The binder covered one face of a helix, along with part of the preceding strand, on an antitoxin VbhA domain-containing protein from Mycobacteriales. The helix presented an arginine among methionine, leucine and glutamine side chains, and the strand added a basic patch beside it. All structures and binding outcomes described here were computed from models, and none was measured.

The target sequence was: MPGFVVEFNRRTRERRVREFDDPGDAMRMRLQLESERVDGDIEIAALTSKSLETLQRTHSRYFTGKELTAI

The starting nanobody (VHH) sequence was: EVQLLESGGGEVQPGGSLRLSCAASGFTFSGYLMSWYRQAPGKQREWVSVISKKGTTVYAESVKGRFTISRDNAKNTLYLQMSSLRAEDTAVYYCAKEKFRTEKISPDYWGQGTLVTVKP

Residues were numbered sequentially along each chain, not by an antibody scheme. In the starting model, target R28 formed a salt bridge with binder E98 and hydrogen bonds with binder Y37 and the backbone of I105. Binder W47 lay against target G24, M27 and R28, while binder L33, V50, S52 and V58 gathered around target L31. From CDR3, F100 and I105 covered target M29 and Q32, and E103 paired with target R16. Each mutant was built on and compared with the best design so far, termed the working design.

As a result of S52N+T56E in CDR2, predicted affinity toward the target was gained. S52 had simply rested against target L31, whereas N52 also hydrogen-bonded to its backbone and reached target S35. Binder K53 and K54 settled against S35 too, and K54 bonded to the backbone of target E34. These additions may have outweighed placing E56 near the like charge of target E34, although the two mutations were not separated. Both entered the working design.

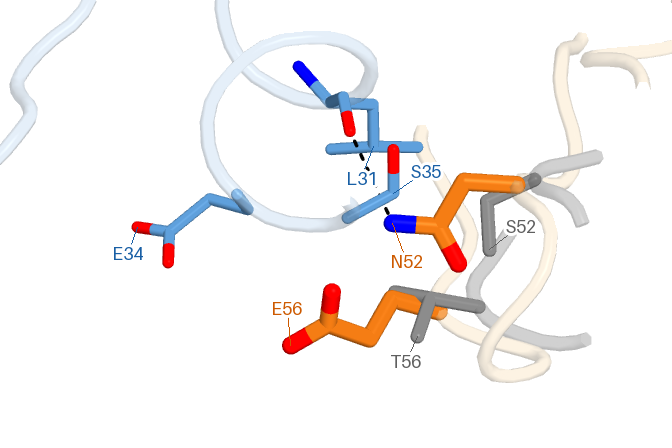
S52N+T56E beside target L31, E34 and S35, with old side chains in gray, new ones in orange and target residues in blue. Here and below, any dashes link polar atoms that lie close in one sampled model; only those that persist from model to model count as bonds in the text.

The E103P+I105L mutant's computed affinity was far lower than that of the working design. In CDR3, E103 had formed salt bridges with target R16 and R18, and I105 had fitted against target R28, M29 and Q32. The mutant could not be placed reliably on the target. Proline removed a complementary charge and may have distorted the loop, but the differently branched leucine could also have contributed.

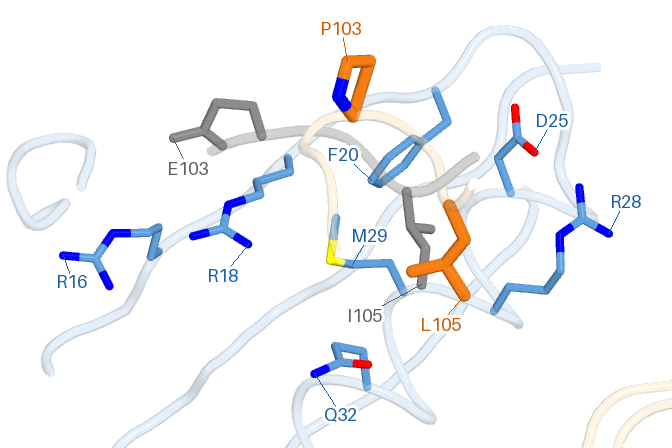
E103P+I105L with target R16, R18, R28, M29 and Q32.

When F100Y was applied to CDR3, predicted binding went down sharply. Phenylalanine had lain against target M29 and Q32, but tyrosine kept only M29. The salt bridge from binder E103 to target R16 and the backbone hydrogen bond from binder I105 to target R28 also disappeared, suggesting that, in this background, the loop shifted to accommodate the added hydroxyl.

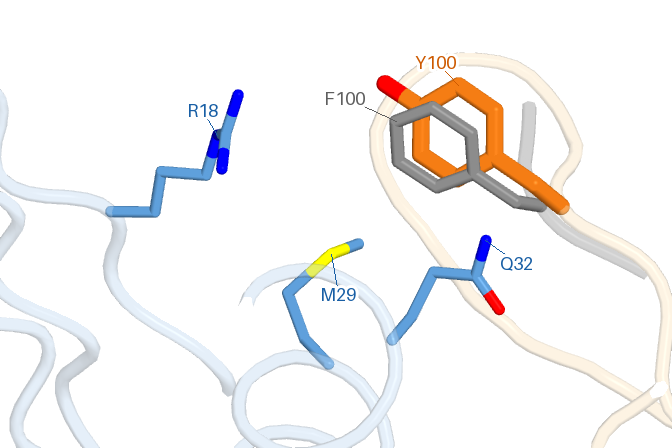
F100Y beside target R18, M29 and Q32.

The N52T form of the binder was predicted to grip the target far less tightly. Asparagine had hydrogen-bonded to the backbone of target L31 and touched target S35, whereas threonine gave no dependable bound structure. Its shorter, β-branched side chain may have been unable to reach the backbone without crowding the helix.

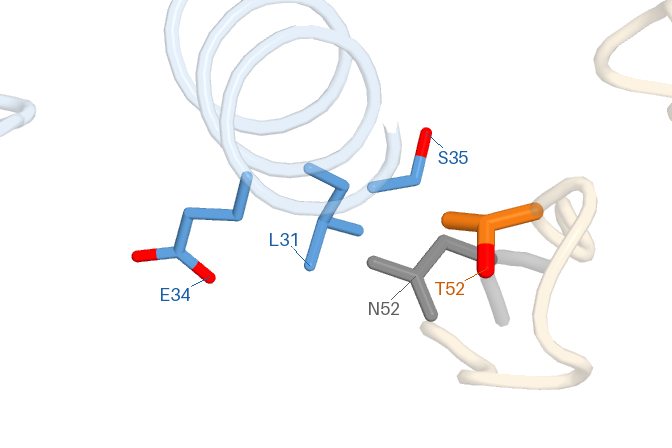
N52T beside target L31, E34 and S35.

The next change was L33H+V50Q, and the modelled outcome was a steep decline. Binder L33, in CDR1, had contacted target L31 and Q32, while V50, in CDR2, had lain against target R28. The new contacts could not be assigned with confidence. Both mutations put polar groups into a largely nonpolar part of the interface, where burying them was probably costly.

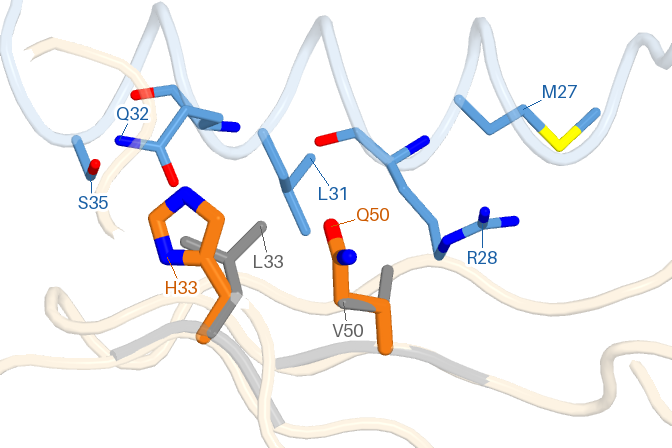
L33H+V50Q laid onto the earlier design's pose, near target R28, L31 and Q32.

With L33F+E103K, much of the predicted affinity was lost, and no reliable complex emerged. Lysine put a positive charge where glutamate had paired with target R16 and R18, making repulsion a plausible cause. Phenylalanine may also have been too bulky for the space that leucine had occupied beside target L31 and Q32.

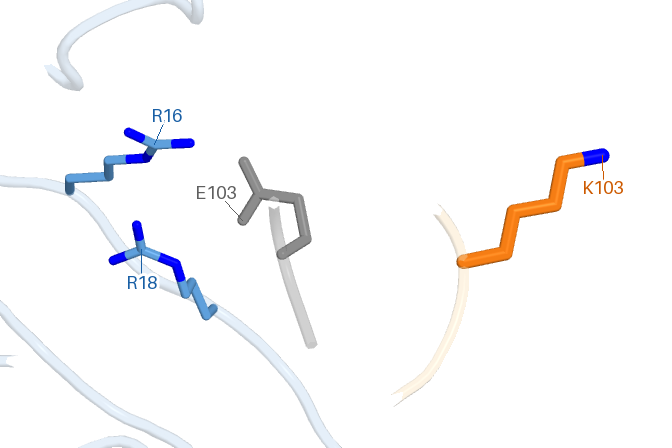
E103K laid onto the earlier design's pose, beside target R16 and R18.

The L33G+Y59R mutant's affinity appeared, by computation, far lower than the working design's. Glycine removed the side chain that had met target L31 and Q32, while arginine replaced a CDR2 tyrosine that had only grazed target M27. The binding geometry was left uncertain. Loss of the leucine's packing seemed the likelier cause, though the added charge could not be excluded.

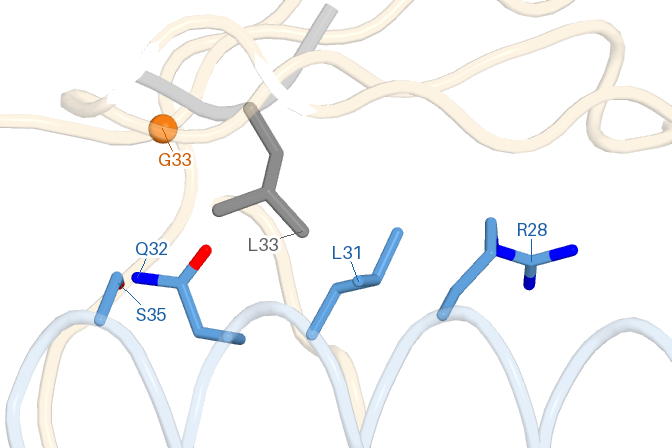
L33G with target R28, L31, Q32 and S35.

When L33F+V50E was introduced, expected binding fell steeply, and the model settled on no trustworthy orientation. Glutamate might have seemed a suitable partner for target R28, but valine had offered that residue a nonpolar surface, and binder E98 already supplied a countercharge. Burying another acid, crowding target L31 with an aromatic ring, or both could have accounted for the loss.

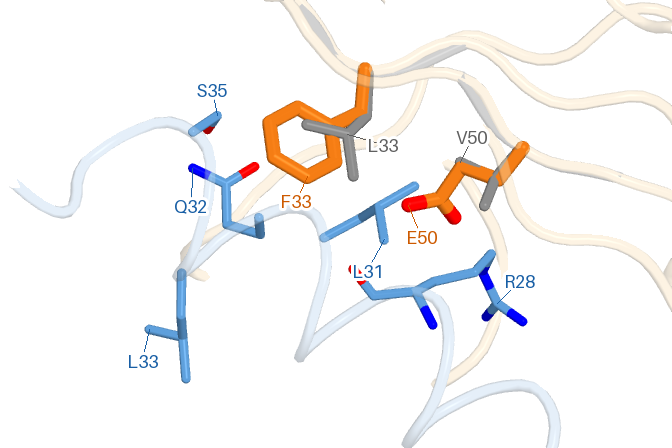
L33F+V50E laid onto the earlier design's pose, near target R28, L31 and Q32.

The K53H form held the target far less tightly in the prediction. This CDR2 lysine had rested on target S35, near the acidic end of the helix, and no credible placement was found for the mutant. Histidine, being shorter and mostly uncharged, may have lacked both the reach and the electrostatic attraction of lysine.

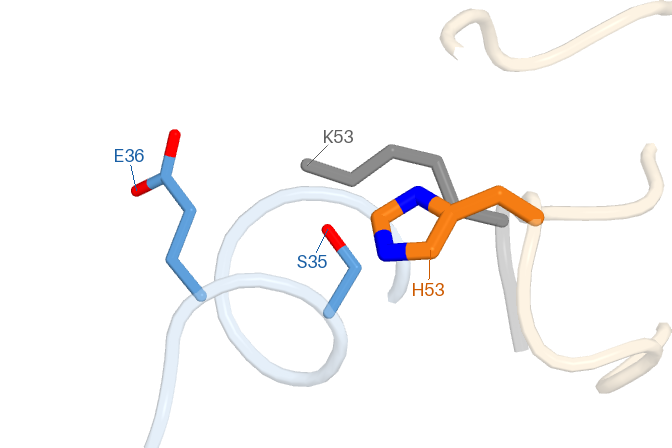
K53H beside target S35 and E36.

F100P was then made in CDR3, and the outcome was a large decline in predicted binding. The aromatic ring that had covered target M29 and Q32 was gone, and the bound arrangement became uncertain. Proline probably could not span the same surface, and its constrained backbone may have reshaped the loop.

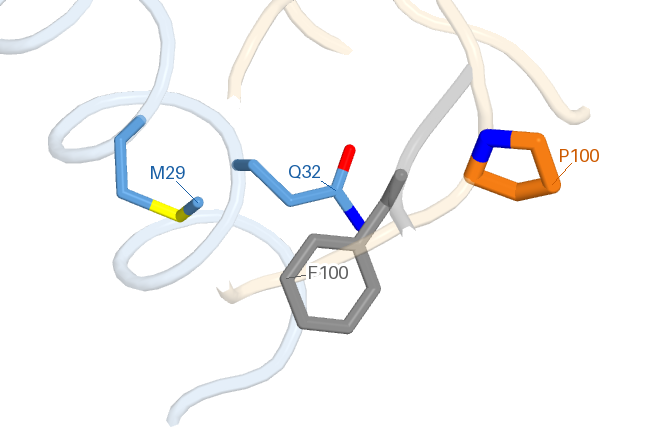
F100P laid onto the earlier design's pose, beside target M29 and Q32.

As a result of V58G in CDR2, the binder gained predicted affinity. Valine had packed against target M27 and L31, which glycine only brushed, but binder V50 now reached L31. Removing the side chain may have let the helix sit more favorably against neighboring residues, although the contacts explained the gain only in part. V58G was carried forward.

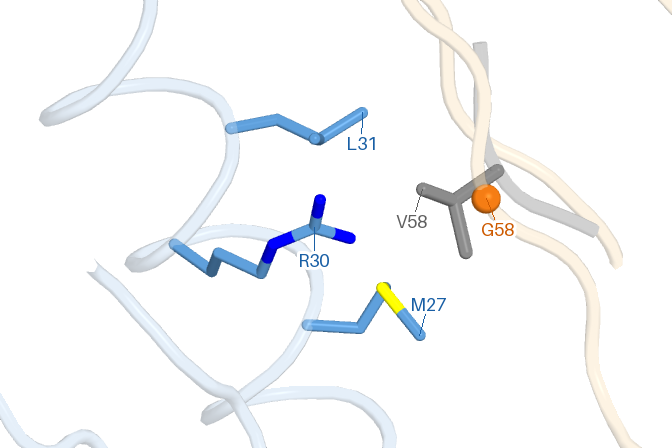
V58G beside target M27, R30 and L31.

Compared with this new working design, the P107K mutant had far lower modelled affinity. The CDR3 proline had scarcely touched target R28, and lysine found no stable partner. Although binder F100 gained contact with R28, binder I105 lost its backbone hydrogen bond to that residue and its packing against target Q32, and binder E103 lost its salt bridge to target R16. Proline therefore seemed to matter chiefly by shaping the loop.

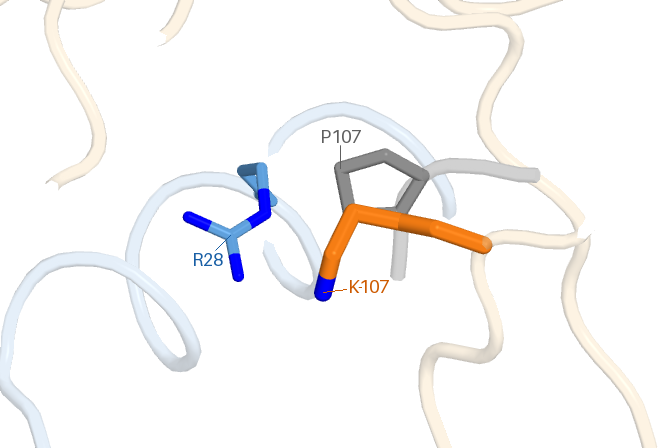
P107K beside target R28.

When K104E+P107W was applied, computed binding again went far down, leaving no well-defined complex. Binder K104 had made only marginal contact with target M29, as had P107 with target R28, so direct contacts explained little. Another replacement of the proline was consistent with a disturbed CDR3, though the charge reversal may have shared responsibility.

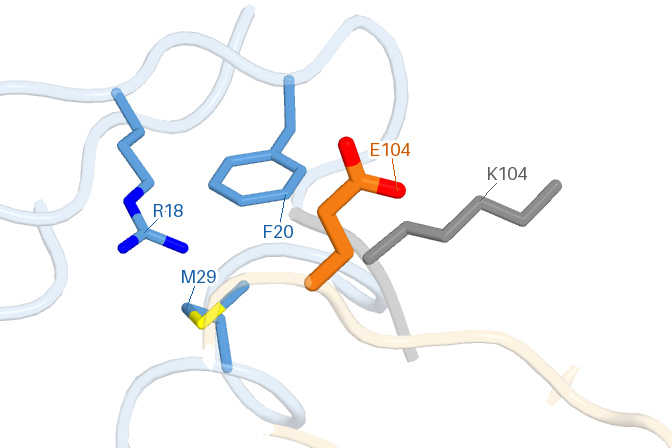
K104E with target R18, F20 and M29.

The N52S+E103Y form was predicted to grip the target about as tightly as the working design. Serine gave up the hydrogen bond to target L31, and binder V50 also lost contact there. Tyrosine replaced the salt bridges with packing against target R16 and R18 and a hydrogen bond to R16. Meanwhile, the backbone of binder T102 bonded to target R18, and binder F100 reached target L33. Gains in CDR3 may have offset losses in CDR2, and neither mutation was retained.

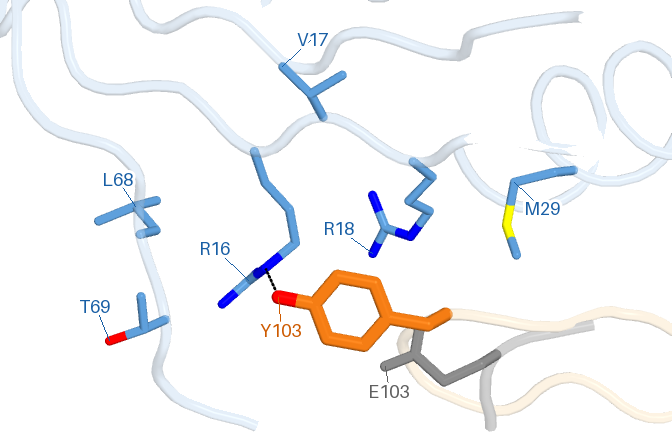
E103Y with target R16, R18 and M29.

The binder next received L33K+E56R, and the predicted outcome was a severe decline. Arginine removed the like-charge pairing with target E34, but lysine placed a charge where leucine had fitted against target L31 and Q32. No reliable structure was obtained. The cost of burying that lysine plausibly exceeded any benefit at position 56.

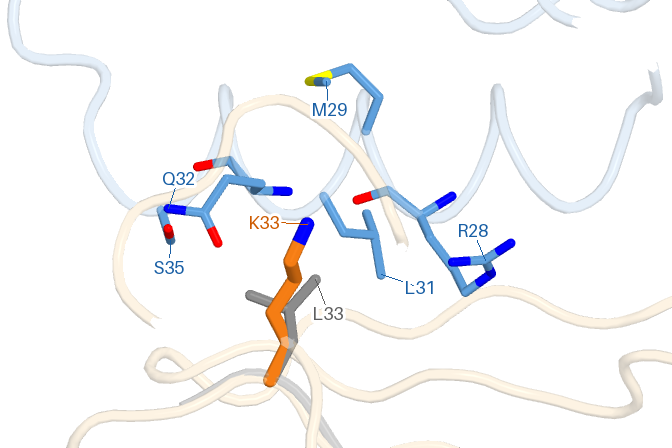
L33K laid onto the earlier design's pose, near target R28, L31 and Q32.

Through F100Y+T102E in CDR3, modelled affinity was gained. This time tyrosine kept contact with both target M29 and Q32, and binder K54 added a hydrogen bond to the backbone of target R37. Position 102 made no persistent contact before or after, so the contacts did not explain the contrast with F100Y alone. Glutamate may have favored the target's basic strand from a distance, but V58G had also been added since that earlier mutant. Both mutations joined the working design.

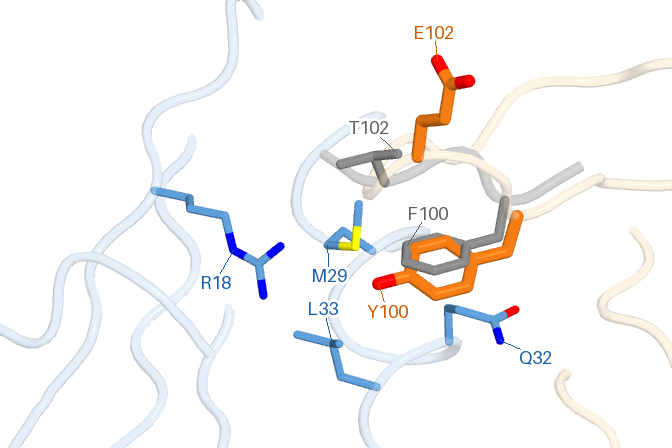
F100Y+T102E with target R18, M29, Q32 and L33.

The E98Q mutant's predicted affinity was lower than that of the updated working design. Glutamate had packed against target R28 and formed a salt bridge with it, whereas the similarly sized but neutral glutamine hardly touched it. Binder Y100 gained contact with target E36, but binder L33, K53 and K54 lost interactions with target R28, E36 and R37, respectively. The charge thus appeared to help seat the wider interface.

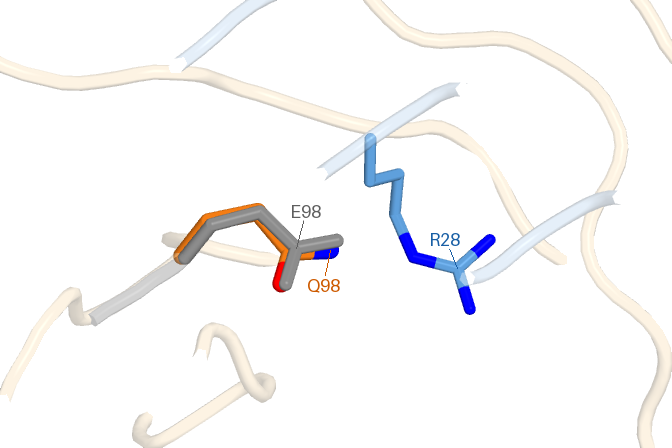
E98Q beside target R28.

When E98Q+I105A was applied, expected binding dropped greatly, and the complex could no longer be modelled with confidence. Besides losing the salt bridge to target R28, this mutant shortened the side chain that had covered target R28 and M29. Because E98Q alone had been less damaging in the same background, the further loss pointed to I105A, probably through missing nonpolar bulk.

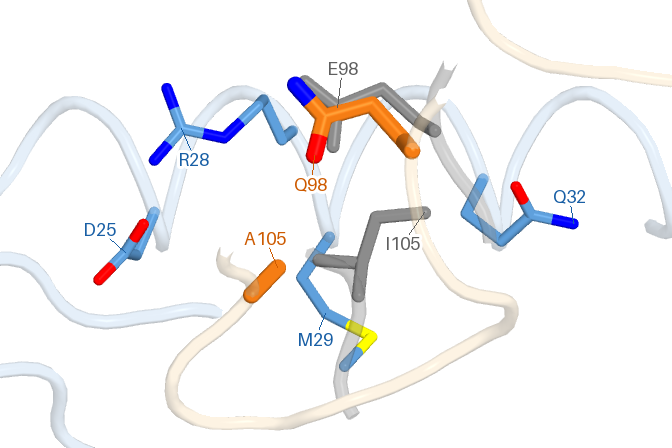
E98Q+I105A with target D25, R28, M29 and Q32.

The best design of the series carried S52N+T56E+V58G+F100Y+T102E. Its predicted binding was far better than that of the starting nanobody, and its interface was modelled with confidence.

Its sequence was: EVQLLESGGGEVQPGGSLRLSCAASGFTFSGYLMSWYRQAPGKQREWVSVINKKGETGYAESVKGRFTISRDNAKNTLYLQMSSLRAEDTAVYYCAKEKYREEKISPDYWGQGTLVTVKP

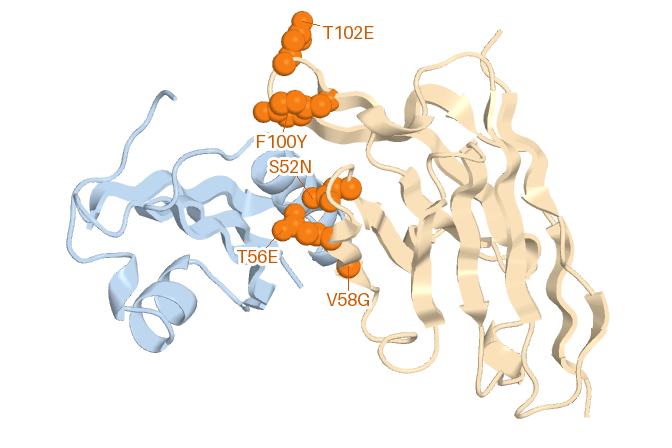
The final complex, with the target in pale blue, the binder in pale orange and side chains differing from the start as orange spheres.

Taken together, the predictions favored a binder that enclosed target R28, with an acid at binder position 98, hydrogen bonds from Y37 and the I105 backbone, and nonpolar packing from W47 and I105. Around target L31, they favored moderately sized aliphatic residues at binder positions 33 and 50, although these were only ever mutated alongside another residue, and glycine over valine at 58. Target M29 and Q32 were best covered by an aromatic ring at binder position 100, with tyrosine favored only in the company of G58 and E102. Toward the end of the helix, the preferred binder offered asparagine at 52 and lysines at 53 and 54. The basic strand suited glutamate at binder position 103, with tyrosine tolerated in a mutant that also returned position 52 to serine.

The predictions disfavored mutants carrying polar, charged, aromatic or glycine residues at binder position 33, polar or acidic residues at 50, threonine at 52 or histidine at 53. In CDR3, they argued against neutralizing E98, shortening I105 or facing the target's arginines with lysine, and against adding prolines or removing the one at 107, changes likely to disturb the shape of the loop.